# Editing an antibody against a DUF1653 domain-containing protein

Our target, a DUF1653 domain-containing protein: MTEIKPGKYKHFKGAVYEVLGIAKHSETLDELVLYQHDGQYWVRPVAMFLETIERSGRIMPRFEFIGE

Our starting antibody Fv: VH: EVQLVESGPALVKPTQTLTLTCSFSGFSLTASGIRVSWIRQPPGKALEWLALILSNPGFTYITYSSSLKTRLTISKDTSKSQVVLTMTNMDPVDTATYYCARVIFLGEGSPVIFTLWGRGTLVTVSS VL: QPVLTQPPSASGTPGQRVTISCSGSSSNIGNISVSWYQQVPGTAPKLLIYGDDKRPSGVPDRFSGSKSATSASLAISGLQSEDEADYYCAAREGPNTLDLVFGGGTKLTVL

Co-folded model of the target and the binder:
Amino acid sequence: MTEIKPGKYKHFKGAVYEVLGIAKHSETLDELVLYQHDGQYWVRPVAMFLETIERSGRIMPRFEFIGE
Amino acid sequence: EVQLVESGPALVKPTQTLTLTCSFSGFSLTASGIRVSWIRQPPGKALEWLALILSNPGFTYITYSSSLKTRLTISKDTSKSQVVLTMTNMDPVDTATYYCARVIFLGEGSPVIFTLWGRGTLVTVSS
Amino acid sequence: QPVLTQPPSASGTPGQRVTISCSGSSSNIGNISVSWYQQVPGTAPKLLIYGDDKRPSGVPDRFSGSKSATSASLAISGLQSEDEADYYCAAREGPNTLDLVFGGGTKLTVL
């Protein structure tokens, strides 16, 4: 089960993405996060969206929800 | 200090539903989110992965062992810093020590790593 | 067949080097990093190696990990009596899932 709140998510490098929801790849059934950035629709595997990263000795999420 | 503690009944009768709680402390849920997995180990046998919950504000992902998924439900209570696992229709073969563990992703290729384990709780299923 | 296969037992004498294998497939070990866990009898597992070959803080450098093709290996050099434990490898079941699998475990006896 995957649930994502539509809205703005901040990438750890500072860019802000508008998340629209979850899509499924029709052939592989992989779950993908659908988002907009710079006027373009993009998809990213759910696992990559949920990643934590290490930066300057701190562990933080790759994407952080910041509002609708 | 970061800690996880499992709690629940030590004895369950066959067909009953098991409810286990993982209580955790010593880290911020708002900064790191909820990242918890359940693993069990029958006496003298191998570790068996059961379930995973990854929950950030706005984003929750849950997955279960494919062989047990119809019997398992995992949920969170952020206000209590708890994760709850239920397992229906218990059978004597489900007798095991049940662990909860903290999970992180590190680096490229995003391995899922159990960085910290609770002490475990033995659940015996017997008539 | 377990997705990750380990020998059920291994043994060595103090001071020797012992290796424990973990055999998988191209879909898991071939593409996803492996972690190793140590379980002293009667205790919870402890993270020993992650990312195929990295040691968390507090793990002695006599523990090392490696990976070749679809097989991973844990090596313990300078074997000590306290290393007597069960050892488990773990990985994701494949590149498109976060589902996890453990190897069957290896009981290491220090003679």

The site we will look at spans the target's N-terminal residues, a helical stretch from V46 to L50, and the strands and loops nearby. Numbering runs sequentially along each chain, without an antibody scheme. All structures and binding effects here are computed, and nothing has been measured. Each round is compared with the reference, the best design so far.

## Heavy-chain T60W, Y61M and S110Y

With these edits, predicted binding is weaker. They enlarge one CDR-H2 side chain, remove the ring from its neighbour and add a ring to CDR-H3. Neither the start nor this variant docks convincingly, so contacts offer no explanation. We keep the start.

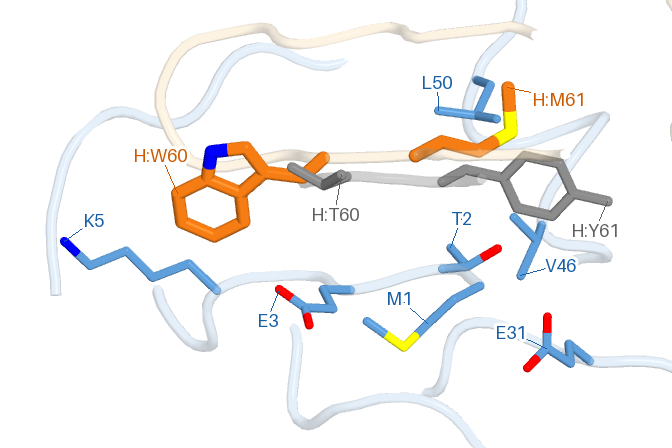
Heavy-chain T60W and Y61M near target M1, E3, V46 and L50, with old side chains gray, new ones orange and target residues blue. Throughout, dashed lines are the polar contacts of just the one model drawn; the text follows the consensus of the predictions, so the two can differ.

## Heavy-chain F59I and L106F

This pair is predicted to bind more tightly, and becomes the reference. A credible pose now appears. In CDR-H2, heavy-chain I59 rests against target Y9 and L50, while in CDR-H3, F106 lies across target T52, I53, E54 and I59. Both find hydrophobic partners, but we cannot divide the credit.

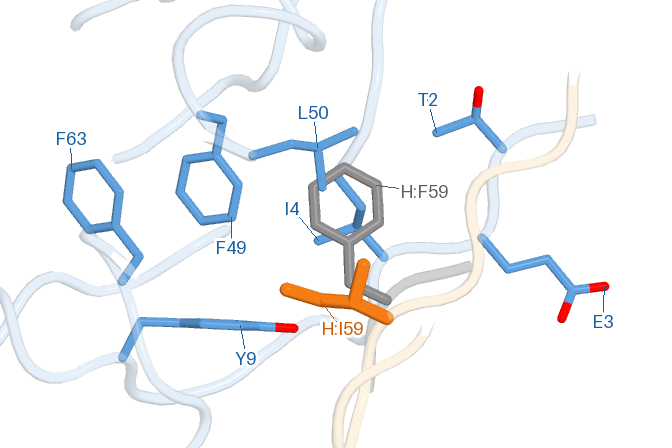
Heavy-chain F59I beside target I4, Y9 and L50.

## Heavy-chain T60W and G107K

Here the prediction is essentially unchanged, and the reference stays. The tryptophan keeps the backbone hydrogen bond to target E3 but loses threonine's contact with target M1. The lysine, like the glycine before it, only grazes target E51 and T52, now brushing R62 too. The extra bulk finds little to hold.

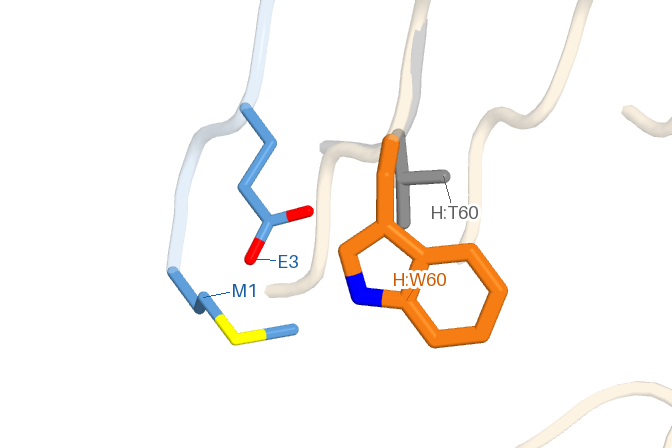
Heavy-chain T60W with target M1 and E3.

## Heavy-chain G58A

The alanine comes out about level in the prediction, so we leave it out. Its methyl reaches target F65, and the backbone bond to target K5 survives. However, the bond to target Y9 disappears, as do heavy-chain R35's contacts. Gains and losses may simply cancel.

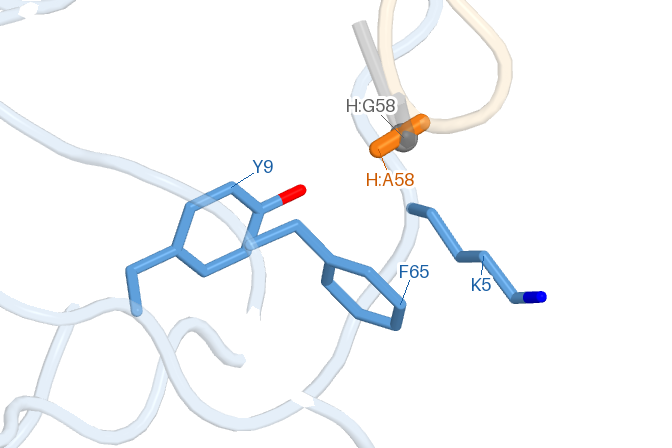
Heavy-chain G58A with target K5, Y9 and F65.

## Heavy-chain R35T and G107S

Predicted binding is much stronger, and we carry both edits forward. In CDR-H1, threonine gives up arginine's contacts with target L50 and T52. In CDR-H3, serine goes well beyond glycine's glancing touch, pairing backbones with target T52, hydrogen-bonding to R62 and nestling against E51.

Light-chain R92 also gains a salt bridge to target E51, and light-chain L98 meets target L50. A small polar residue seems to suit this charged patch, though removing the long arginine may matter as much.

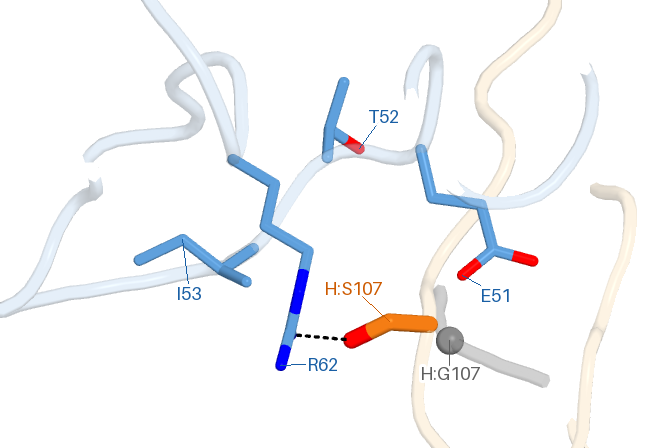
Heavy-chain G107S among target E51, T52 and R62.

## Heavy-chain L54E and F106Y

These edits fall far behind in the prediction and are dropped. The pose becomes uncertain. Heavy-chain L54 was touching target L50, a poor neighbour for a charge, and tyrosine adds a hydroxyl to a ring that lay against target I53 and I59. Either could be responsible.

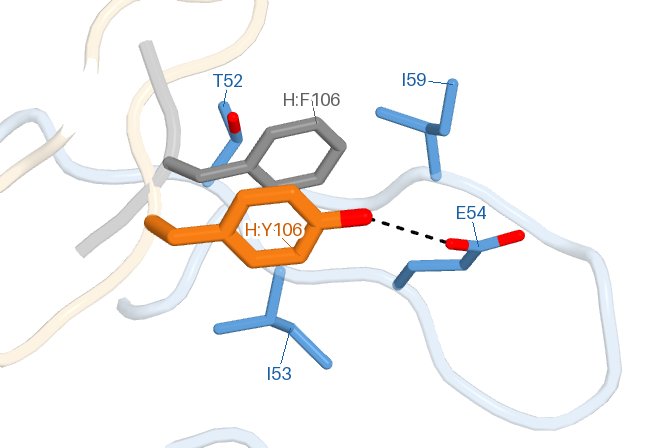
Heavy-chain F106Y near target I53, E54 and I59.

## Heavy-chain I113K

Predicted affinity is higher, and the lysine joins the reference. Neither side chain holds a lasting contact with the target from this CDR-H3 position, so the contacts do not explain the gain.

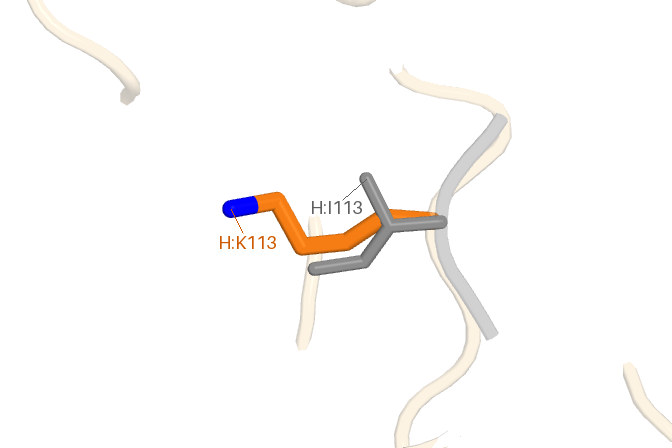
Heavy-chain I113K, with no target residue close enough to draw.

## Heavy-chain G58R and Y61G, light-chain L98Q

This variant is predicted to bind far more weakly, and we set it aside. No reliable pose remains. Glycine removes the ring that covered target T2, V46 and L50. Glutamine replaces the CDR-L3 leucine lying against target A47 and L50, and arginine adds bulk where the backbone bonded to target K5. Lost hydrophobic cover is one plausible cause.

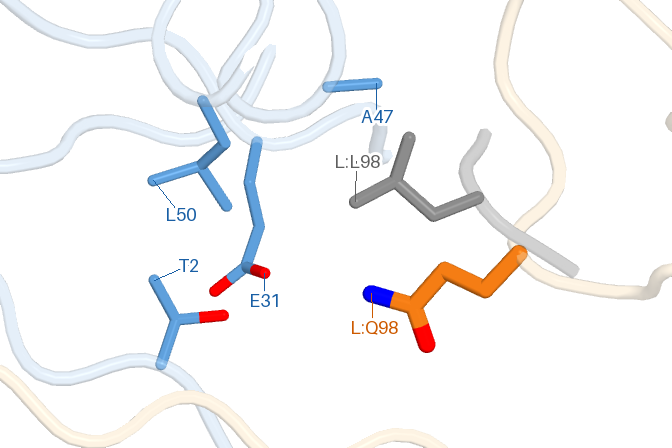
Light-chain L98Q near target A47 and L50, with the variant laid onto the earlier design's pose.

## Heavy-chain F105A

Alanine lowers predicted affinity, so phenylalanine stays. The original residue bonds to target T52 through its backbone, and alanine preserves only part of that bonding. Next door, heavy-chain F106 loses target I53 and I59. Perhaps the ring helps hold CDR-H3 in shape.

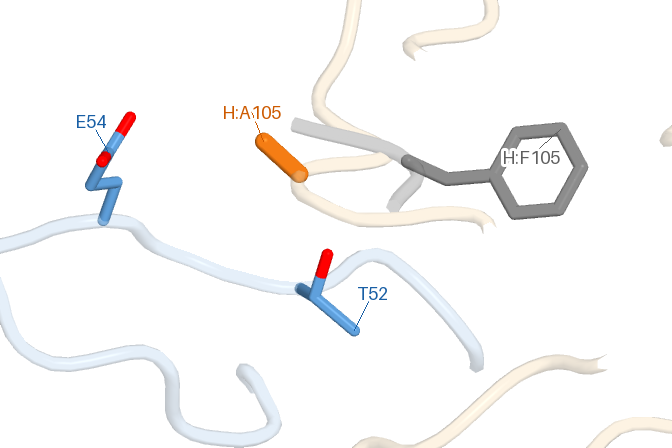
Heavy-chain F105A near target T52 and E54, with the old binder laid onto the new pose.

## Heavy-chain G58A and F106I

Predicted binding stays about the same, and so does the reference. Alanine again reaches target F65, while isoleucine trades the ring's contacts with target I53 and I59 for E54. That glutamate gains a salt bridge from heavy-chain K113 and a hydrogen bond from light-chain Y50. Possibly offsetting this, CDR-H2 loses some contact with target Y9 and L50.

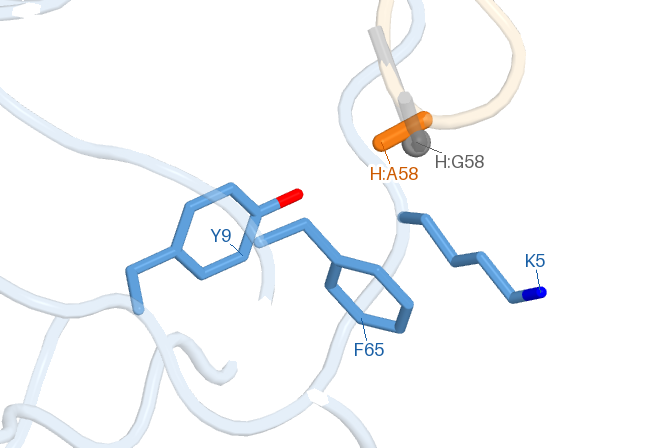
Heavy-chain G58A beside target K5, Y9 and F65.

## Heavy-chain T60L, F106I and S110F

The trio comes out ahead in the prediction and becomes the reference. Leucine keeps threonine's contact with target M1 and its backbone bond to E3, and also leans against E3. Phenylalanine settles on target M48, where serine only skimmed E51.

Isoleucine again shifts to target E54, the heavy-chain K113 salt bridge appears, and heavy-chain S107 adds bonds to target E51 and T52. The added nonpolar contact may help, but no edit is isolated.

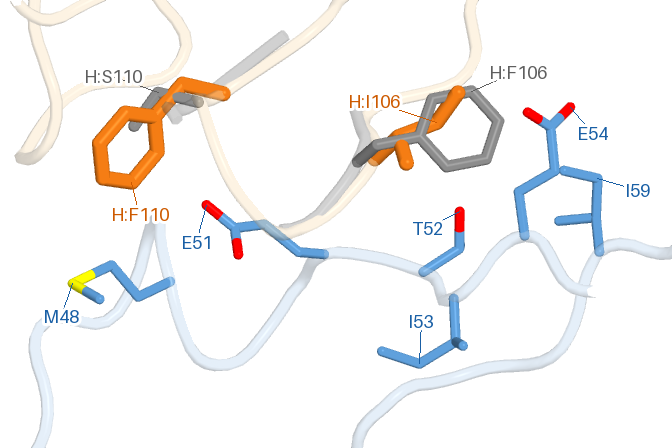
Heavy-chain F106I and S110F near target M48, E51 and E54.

## Heavy-chain Y61S and F110Y

Predicted affinity is far lower, and we keep neither edit. Serine hydrogen-bonds to target T2 but loses V46 and L50, while neighbouring heavy-chain L60 loses its packing. The new tyrosine still touches target M48 and adds E51. That makes the missing ring at heavy-chain 61 the likelier cause, though the pair is not separated.

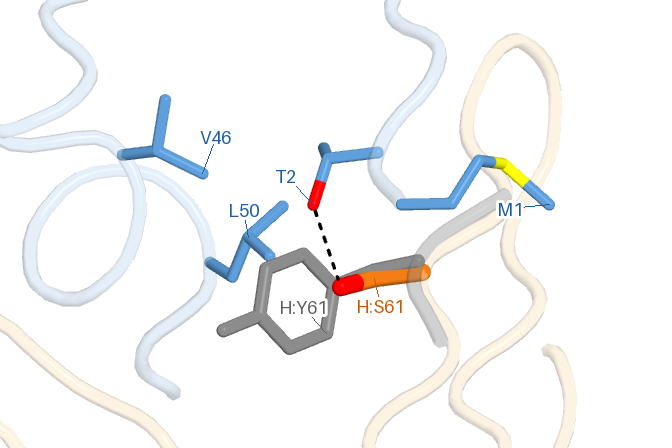
Heavy-chain Y61S with target T2, V46 and L50.

## Light-chain L98P

With proline, predicted binding is much weaker, so leucine stays. Its contacts with target A47 and L50 vanish, and heavy-chain I106 and light-chain Y50 let go of target E54. Proline is shorter and constrains the backbone, so it probably both uncovers the helix and disturbs CDR-L3.

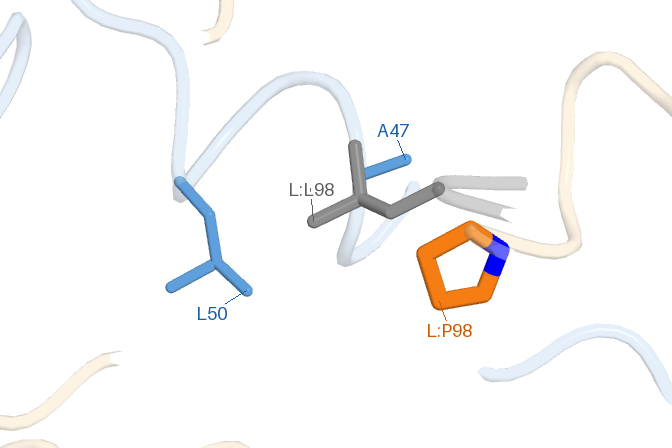
Light-chain L98P beside target A47 and L50.

## Heavy-chain I59L, L60V and Y61I

This set lands far behind in the prediction and is discarded. The original residues cover the target's N-terminal stretch along with Y9, V46 and L50. All the replacements are hydrophobic, yet the pose is no longer dependable, suggesting that shape matters here too.

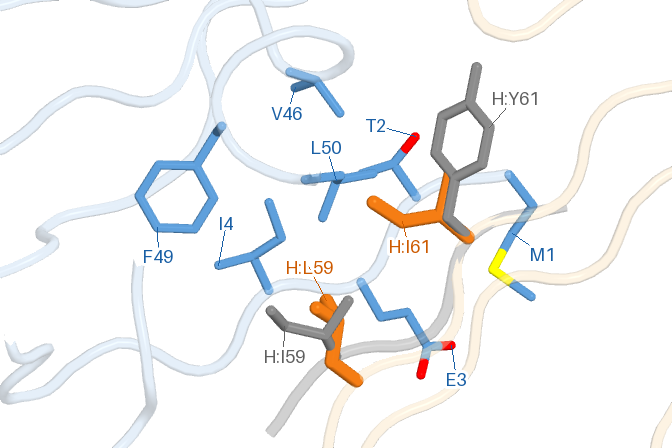
Heavy-chain I59L and Y61I near target I4, V46 and L50, with the variant laid onto the earlier design's pose.

## Heavy-chain I104P, F110L and K113Y

The variant is predicted to bind much more weakly, and the reference stands. Proline loses target I59, tyrosine loses the salt bridge to target E54, and heavy-chain F105's bonds to target T52 disappear. Leucine touches target A47 and E51 as well as M48, but that apparently cannot make up for a loosened CDR-H3.

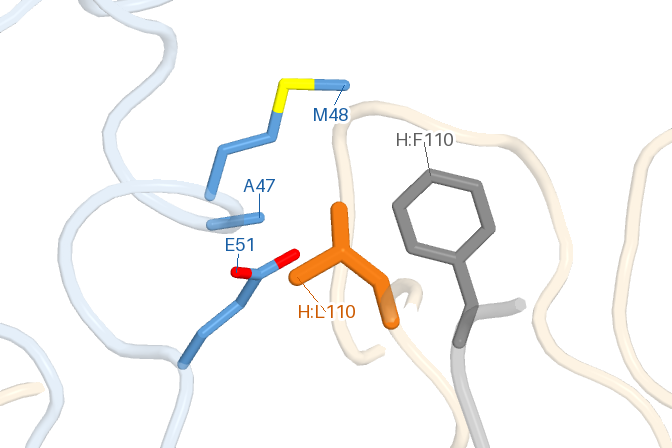
Heavy-chain F110L against target A47, M48 and E51.

## The edits together, and what the target asks for

Our best design overall: VH: EVQLVESGPALVKPTQTLTLTCSFSGFSLTASGITVSWIRQPPGKALEWLALILSNPGILYITYSSSLKTRLTISKDTSKSQVVLTMTNMDPVDTATYYCARVIFISEGFPVKFTLWGRGTLVTVSS VL: QPVLTQPPSASGTPGQRVTISCSGSSSNIGNISVSWYQQVPGTAPKLLIYGDDKRPSGVPDRFSGSKSATSASLAISGLQSEDEADYYCAAREGPNTLDLVFGGGTKLTVL

It carries heavy-chain R35T, F59I, T60L, L106I, G107S, S110F and I113K, with the light chain unchanged. Its modelled interface is confident, and its predicted binding is far stronger than the start's.

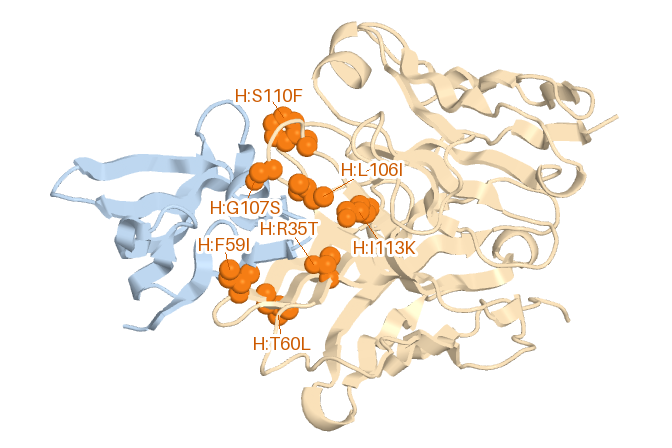
The final complex, with the target pale blue, the binder pale orange and side chains that differ from the start as orange spheres.

The predictions favor well-fitted hydrophobic cover around target L50, from heavy-chain L54, I59 and Y61 and light-chain L98, with heavy-chain F110 on target M48. They also favor backbone pairing: CDR-H2 along target M1, E3 and K5, and heavy-chain F105 and S107 along target T52.

The charged patch appears to want polar partners: a small hydroxyl side chain at heavy-chain 107 for target E51 and R62, light-chain R92 for E51, and heavy-chain K113 and light-chain Y50 for E54.

On the evidence of single edits, avoid proline at light-chain 98 and alanine at heavy-chain 105. Less certainly, since these edits came with others, avoid removing the tyrosine at heavy-chain 61, placing a charge at heavy-chain 54 or putting proline at heavy-chain 104.